# Designing a minibinder against an Apilactobacillus oxidoreductase

A phenylalanine at the start of a helix offers its aromatic ring to a binding partner on this NAD(P)H-dependent oxidoreductase from Apilactobacillus. Beside the helix runs a largely hydrophobic β-strand. The sequence used here may represent only one domain of the enzyme.

Target sequence: MNILVIQGHPDIHSFTHDNAMNYYNVAKQLGHTVNLVDLSKAEFDPVLRYGYRKHMPNEKYIEYVQSLISESDHIAFFFPIWWAAEPSVLKGLLDRTLTPHFHIFI

Starting binder: PKFYISEVFMVDPPELDDGIPERVIVLDYPKGPEMSEEERRIVVRAFRIAFDKTLEKWREERKRRQ

Backbone model:
């Protein structure tokens, strides 16, 4: 099974980060293909600055994450709930990667 | 184009500094049938093992700091 782990806590020193890394390692030890997106180390513009009015400049990281999503059988998101929602860096990743054009074709 | 949510784990580990609940969402893209029982068991097992290991680490670290 091809699993994508998205670690959505911005702090590498968090329970969420440790939990996601342990899940990544356990899934690999069970014989699955596992890829990791770690938002404590990611560099990308998390703001969808124009909405869908026009495209933002291409970022290799966004294209990379989109390719991982396309390859995946399952996606596991690890994140704390801050103010009844996911952290801003994770929301930003979703806004930037799950565009209408990409989402229709995956 | 709807995301299929196969599992939702809501956890509130008692020894987190801030006590903020953690949510794990497994998304299943329907290129075929729903997640099989076998695939579901794999995901649940891996999560349980990982969570227990993480919780043990954090509990031990808190004991040392007391």
């Amino acid at each position: 099974m091809n699993i994508l782990v998205i670690q959505g806590h911005p702090d590498i020193h968090s329970f969420t980060h440790d939990n996601a890394m342990n899940y990544y390692n356990v899934a690999k030890q069970l014989g699955h293909t596992v890829n990791l997106v770690d938002l404590s180390k990611a560099e990308f513009d998390p703001v969808l600055r124009y909405g869908y009015r026009k495209h933002m400049p291409n970022e290799k990281y966004i294209e990379y994450v989109q390719s991982l999503i396309s390859e995946s059988d399952h996606i596991a998101f690890f994140f704390p709930i801050w103010w009844a929602a996911e952290p801003s860096v994770l929301k930003g990743l979703l806004d930037r990667t799950l565009t209408p054009h990409f989402h229709i074709f995956i | 184009p709807k995301f299929y949510i196969s599992e939702v784990f809501m956890v509130d580990p008692p020894e987190l500094d801030d006590g903020i609940p953690e949510r794990v969402i497994v998304l299943d893209y329907p290129k075929g049938p729903e997640m099989s029982e076998e695939e579901r068991r794999i995901v649940v097992r891996a999560f349980r093992i990982a969570f227990d290991k993480t919780l043990e680490k954090w509990r031990e670290e808190r004991k040392r700091r007391q």

All structures and binding effects below are model predictions, not experimental findings.

The 66-residue binder pairs its second strand with the target's strand from Ile75 to Phe79, and lays its helix along the target's surface from Phe15 to Val26. Each step applies one or more substitutions to the baseline, the best binder so far, and is compared with it.

## 1. F3L, I25V and A46I

Together, F3L, I25V and A46I are predicted to strengthen binding. Ala46, on the binder's helix, meets only the target's Tyr23, whereas the longer isoleucine also reaches target Val26 and Ala27. Binder Val25 keeps its predecessor's strand contacts, and binder Leu3 holds target Leu98 but loses His103. Fuller coverage of the hydrophobic helix face is a plausible cause, though no substitution is tested alone. All three enter the baseline.

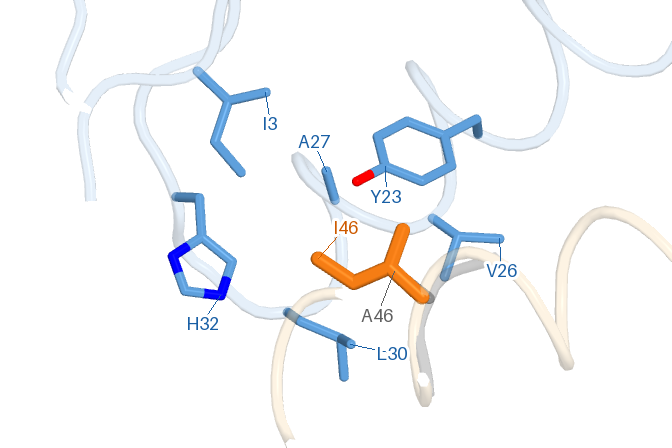
A46I near target Tyr23, Val26 and Ala27, with the old side chain gray, the new one orange and target residues blue. In every panel, a dashed line is a polar contact in that particular model; the text counts only contacts that most of the models share.

## 2. P1S, D28H, Y29F and F51L

The combination of P1S, D28H, Y29F and F51L is likely an improvement. On the binder's second strand, Asp28 only grazes the target, while His28 packs against target His74 and Tyr23 and hydrogen-bonds to the latter. Binder Phe29 leaves the tyrosine's packing partners to rest on target Phe77 and pair with the backbone of Ile75. Binder Arg23 now pairs with target Ile81, suggesting that the strand has slid into a new register. Binder Ser1 and Leu51 keep their predecessors' contacts. All four are carried forward, sharing the credit.

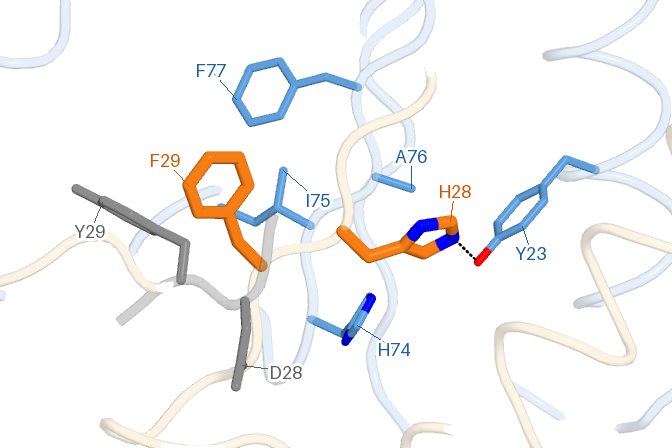
Y29F and D28H near target Tyr23, His74, Ile75 and Phe77, with the old binder laid onto the new pose.

## 3. P13L, V24N, F29G and A50N

The binder is changed by P13L, V24N, F29G and A50N. What follows in the model is a severe impairment of binding. Binder Gly29 loses both the packing on target Phe77 and the backbone bond to Ile75, and binder Asn24 gives up valine's contacts with target Phe15 and Thr16. Binder Leu13 and Asn50 keep the earlier partners. Flexible glycine suits a β-strand poorly and has no side chain to bury, making F29G a reasonable but unproven suspect. The baseline stays.

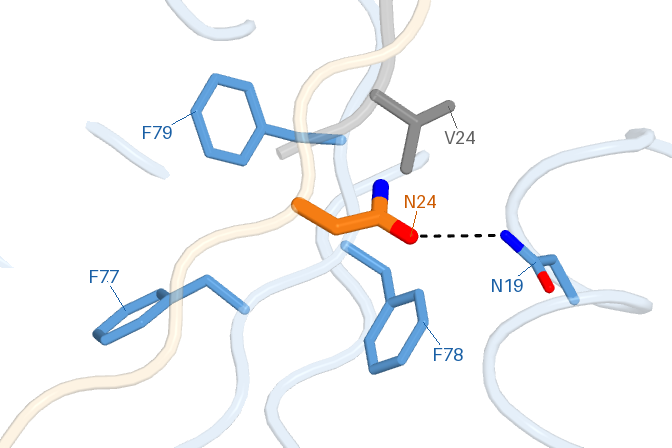
V24N near target Asn19, Phe77, Phe78 and Phe79, with the old binder laid onto the new pose.

## 4. L3A, V26N, E39V and I46V

L3A, V26N, E39V and I46V are expected to weaken binding. The pose shifts, and polar Asn26 on the binder's strand abandons the packing that valine makes on target Phe78. Binder Val39 cannot repeat glutamate's hydrogen bond to target His74, and binder Ala3 loses an already faint contact. Binder Val46 reaches the same residues as isoleucine. Several small losses may add up, and the set is dropped.

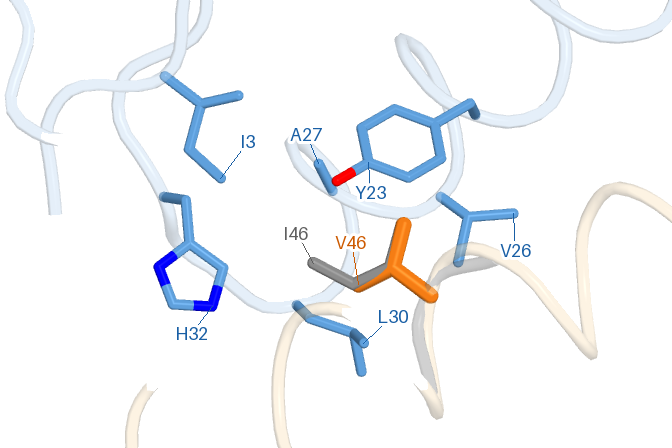
I46V near target Tyr23, Val26, Ala27 and Leu30.

## 5. K2N and A50G

K2N with A50G is likely a wash. Ala50, on the binder's helix, packs against target Asn22 and Tyr23, which glycine only brushes. Binder residue 2 goes from a marginal contact with target His103 to no lasting one. Elsewhere, binder Phe47 gains packing on target Phe78, which may offset the missing methyl group. Neither substitution is kept.

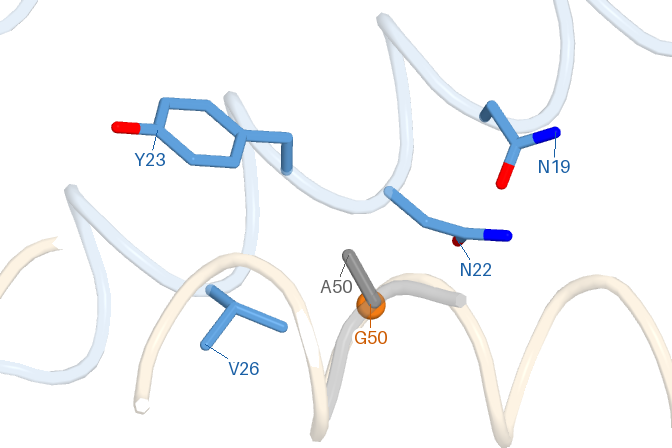
A50G near target Asn19, Asn22, Tyr23 and Val26.

## 6. P13V

The binder receives P13V alone, with no net effect predicted. Proline and valine both present a small hydrocarbon surface from this binder loop to target Phe15. The contact evidently does not need the proline ring. The baseline keeps Pro13.

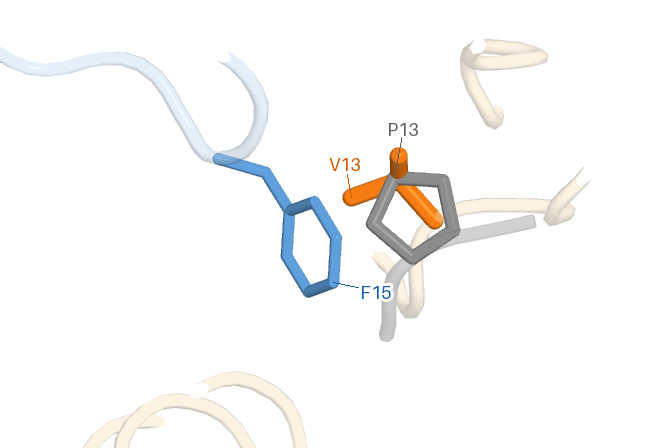
P13V beside target Phe15.

## 7. L55Q

L55Q is predicted to leave binding about the same. Leu55, on the binder's helix, packs against target Phe15, and so does glutamine, presumably through its methylene groups. This side of the ring seems to accept a polar-tipped neighbor. The substitution is not retained.

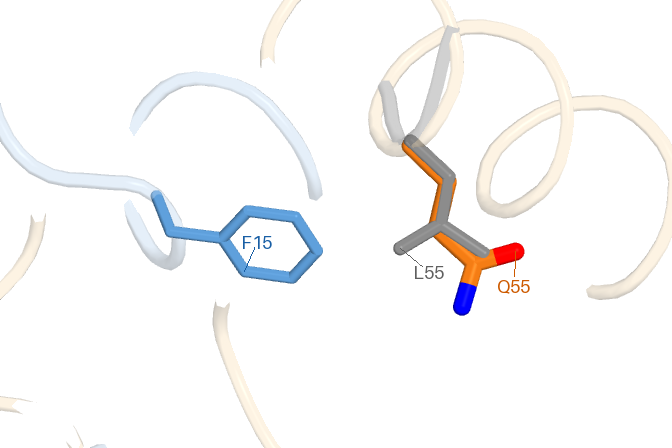
L55Q beside target Phe15.

## 8. K2F

K2F is likely neutral. Binder Lys2 scarcely reaches target His103, and phenylalanine finds no stable partner. A large hydrophobic group offers little without a surface to bury it against, and the baseline is unchanged.

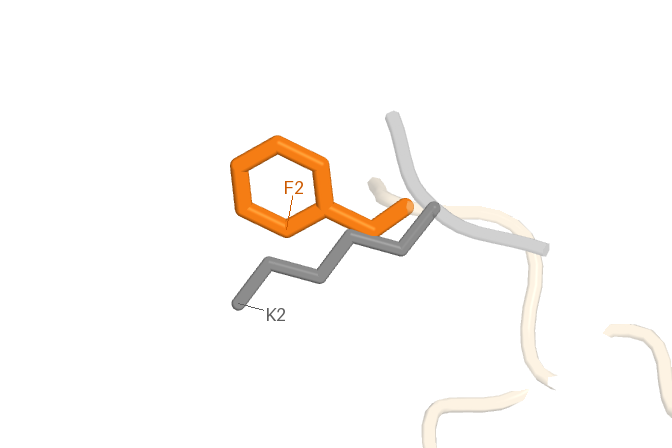
K2F, with no target residue close enough to be drawn.

## 9. V24E and K31T

The binder's second strand takes V24E and K31T, and the computed result is no net change. Binder Glu24 preserves valine's packing on target Phe15 and Thr16 while adding hydrogen bonds to Thr16 and Asn19. Binder Thr31 trades lysine's salt bridge with target Asp73 for backbone-directed hydrogen bonds and closer packing along Ser72 to Ile75. Binder Glu39 loses target His74. Gains and losses appear to balance, and the pair is set aside.

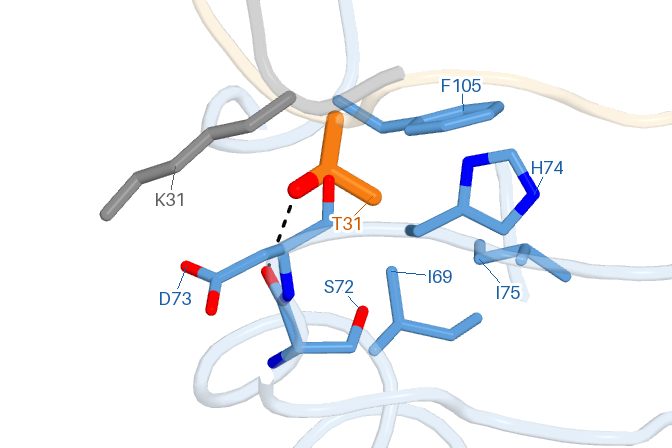
K31T near target Ser72, Asp73, His74 and Ile75.

## 10. I46V and T54I

I46V and T54I together are predicted to weaken binding sharply. On the binder's helix, Thr54 packs against target Phe15, Asp18 and Asn19 and hydrogen-bonds to Asn22. Isoleucine, lacking the hydroxyl, loses that bond and also the Phe15 contact. Farther away, binder Arg23 unpairs from target Ile81. Binder Val46 keeps its partners, so a bulky nonpolar group in a polar patch is the more apparent problem. However, I46V also features in the setback of step 4 and cannot be cleared. Both are discarded.

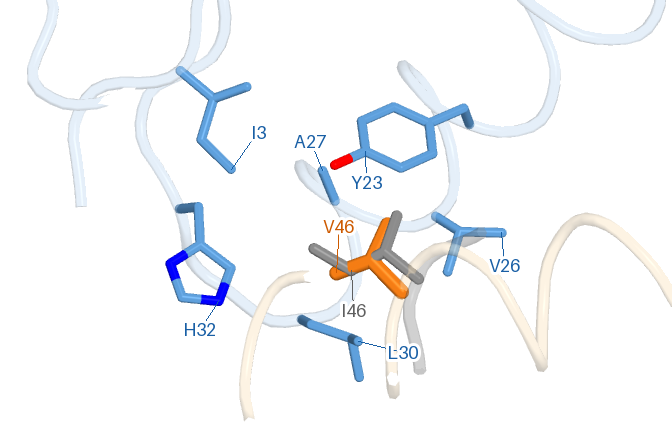
I46V among target Ile3, Tyr23, Val26, Ala27, Leu30 and His32.

## 11. K2Y, F29W, I46F and L51E

The set K2Y, F29W, I46F and L51E is likely a wash. Binder Trp29 keeps phenylalanine's strand contacts and extends to target Leu98. Binder Phe46 leaves target Val26 but adds Ile3, Leu30 and His32. Against these gains, binder Glu51 loses leucine's packing on target Phe15, and binder Tyr2 finds no partner. Larger aromatics appear to fit at binder positions 29 and 46, but the set is not adopted.

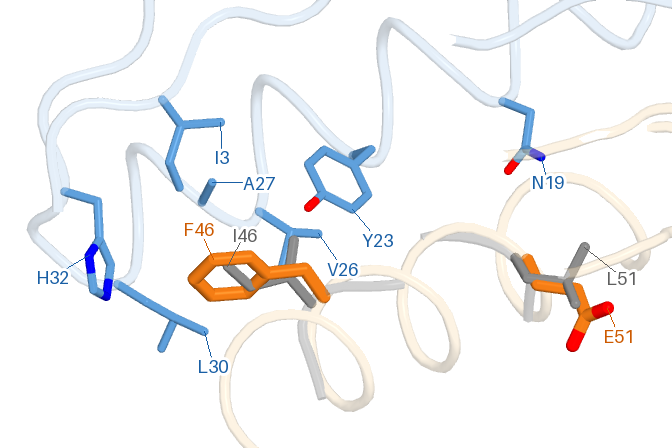
I46F and L51E near target Asn19, Tyr23, Ala27, Leu30 and His32.

## 12. V24A and K53N

V24A and K53N shorten two binder side chains, with little net effect in the model. Binder Ala24 still meets target Phe15 but no longer Thr16, while binder Asn53 retains only a trace of lysine's packing on target Val26. These contacts may be minor, or a new hydrogen bond from binder Thr54 to target Asn19 may compensate. The baseline stands.

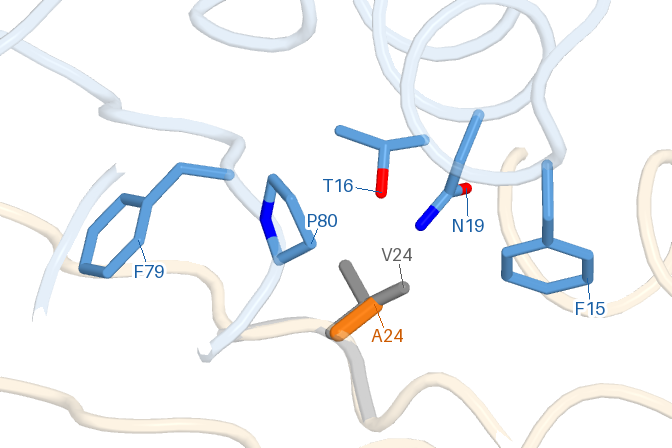
V24A near target Phe15, Thr16 and Asn19.

## 13. V25I, V26Y, H28M and F47M

V25I, V26Y, H28M and F47M are expected to weaken binding. Binder Met28 touches target Ala76 but surrenders histidine's hydrogen bond to Tyr23 and its packing on Tyr23 and His74. The others look harmless: binder Ile25 keeps valine's contacts, Tyr26 adds a hydrogen bond to target Asn19, and Met47 adds packing on target Phe78. Losing the histidine, or crowding by the tyrosine, could be responsible. None is carried forward.

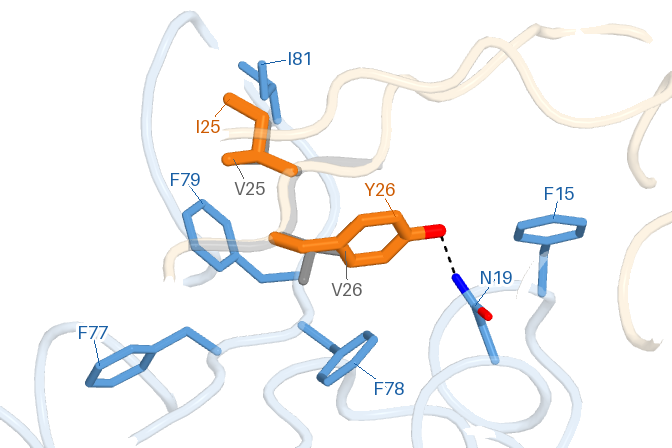
V25I and V26Y near target Asn19, Phe78, Phe79 and Ile81.

## 14. P13Q and P30S

The pair P13Q and P30S is likely an improvement. Binder Gln13 packs on target Phe15 as proline does, and binder residue 30 remains only loosely associated with target Asp73 and His74. The gains are next door, where binder Lys31 adds hydrogen bonds to the backbone of target Ile69 and Ser70, and binder His28 reaches target Ala76. Removing a proline may let the end of the strand settle, although P30S is not isolated. Both join the baseline.

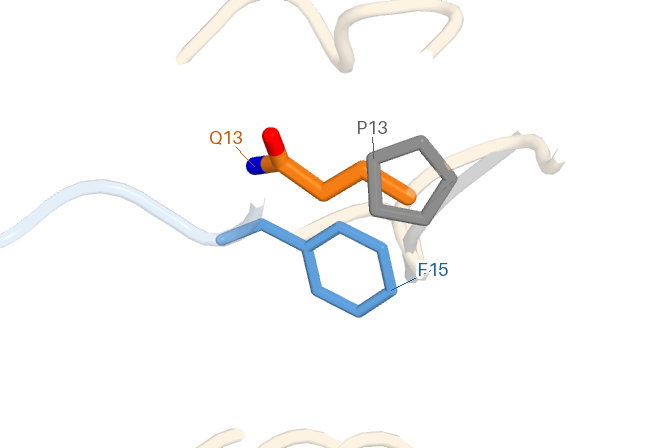
P13Q beside target Phe15.

## 15. E22Y, K31M, E39G and W58H

The binder is changed by E22Y, K31M, E39G and W58H. What follows is a predicted impairment. The pose shifts, and binder Tyr22 exchanges glutamate's hydrogen bonds to target His9 and Trp82 for one to Asn19 and broader packing. Binder Met31 loses lysine's whole network around target Ile69 to Asp73, and binder Gly39 releases target Met1 and His74. Binder His58 keeps tryptophan's contacts with target Phe15 and Asp18 but not Ser14. The new packing apparently cannot repay so many losses, and the baseline stays.

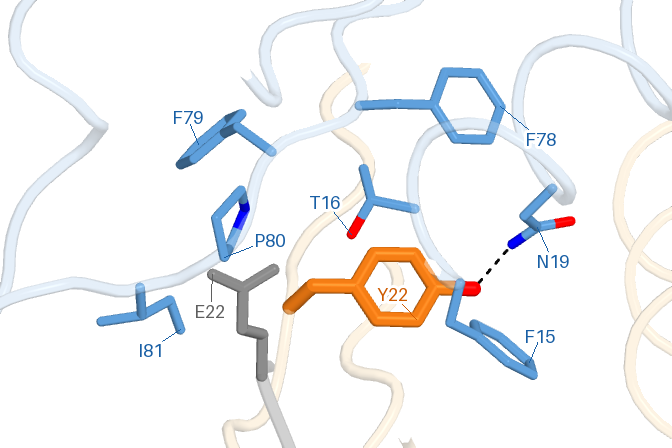
E22Y near target Phe15, Thr16, Asn19 and Pro80, with the old binder laid onto the new pose.

## 16. I5L

I5L is predicted to strengthen binding. Neither isoleucine nor leucine at this position in the binder's first strand makes lasting contact with the target, so the contacts do not explain the result. An effect on the binder's own packing is possible. Leu5 enters the baseline.

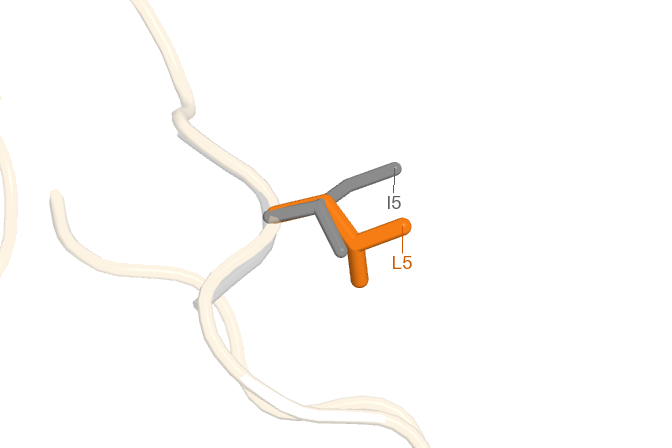
I5L, with no target residue near enough to be shown.

## 17. I42E

I42E is likely a wash. Ile42, on the binder's helix, packs against target Met1. Glutamate keeps that contact and adds packing and a hydrogen bond to target His32, while binder His28 loses its bond to target Tyr23. One polar contact may simply replace another, and Ile42 remains.

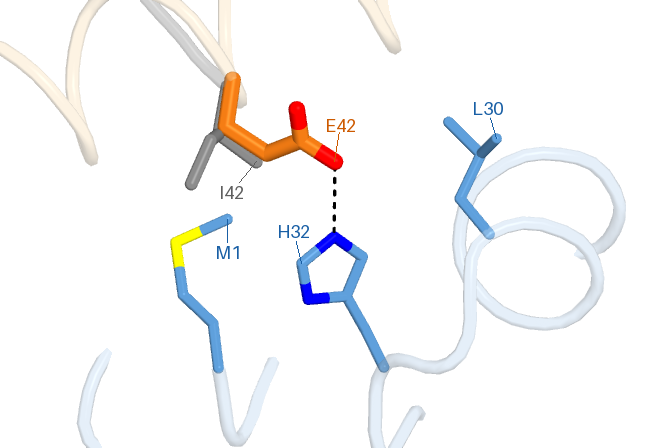
I42E near target Met1, Leu30 and His32.

## 18. K2N, L16V and I42E

The binder takes K2N, L16V and I42E, with no net effect expected. Binder Glu42 again hydrogen-bonds to target His32. Binder residue 2 stays marginal, and residue 16 has no steady partner as either leucine or valine. Binder Glu22 turns from target Trp82 to Thr16, apparently an even exchange. The set is not kept.

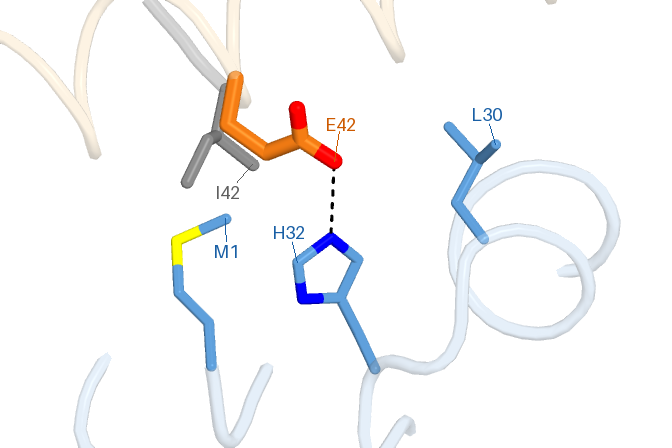
I42E, from the three-substitution variant, near target Met1, Leu30 and His32.

## The resulting design

The best design is the baseline from step 16, carrying P1S, F3L, I5L, P13Q, I25V, D28H, Y29F, P30S, A46I and F51L. It is predicted to bind far better than the starting binder, and its interface is modelled with confidence.

Final binder: SKLYLSEVFMVDQPELDDGIPERVVVLHFSKGPEMSEEERRIVVRIFRIALDKTLEKWREERKRRQ

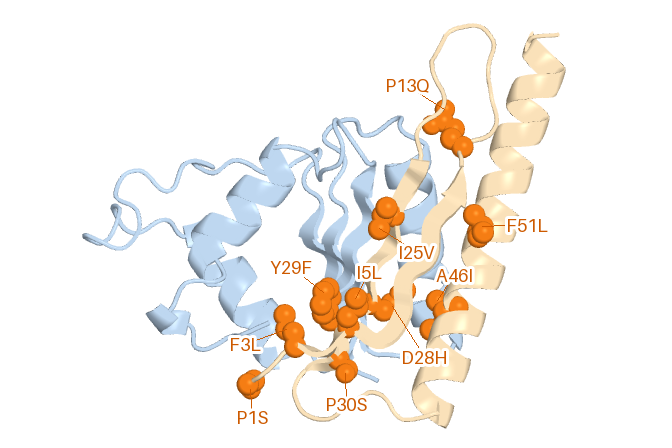
The final complex, with the target pale blue, the binder pale orange and side chains that differ from the start shown as orange spheres.

## What this target wants from a binder

The predictions favor a continuous strand pairing, with binder residues 23, 25, 27, 29 and 31 bonded to the backbone of target Ile81, Phe79, Phe77, Ile75 and Asp73. Aliphatic side chains at binder positions 25 to 27 and an aromatic at 29 cover the target strand's phenylalanines. Histidine at binder position 28 can reach target Tyr23, and serine rather than proline at 30 accompanies a modelled gain.

On the binder's helix, the favored designs place a sizable hydrophobe at 46 against target Tyr23, Val26 and Ala27, a threonine at 54 beside target Asn22, and a tryptophan at 58 against target Phe15 and Asp18. The target's Phe15 is surrounded by binder residues but accepts varied side chains at binder positions 13, 24 and 55. Hydrogen-bonding groups at binder positions 22, 31 and 39 serve the edges, while positions 2 and 42 are tolerant.

The predictions argue against glycine in the paired strand, asparagine against target Phe78, isoleucine in place of binder Thr54, trimming binder Ile46 to valine, and stripping several polar edge contacts at once. Each of these warnings comes from combined substitutions, so the individual blame remains an inference.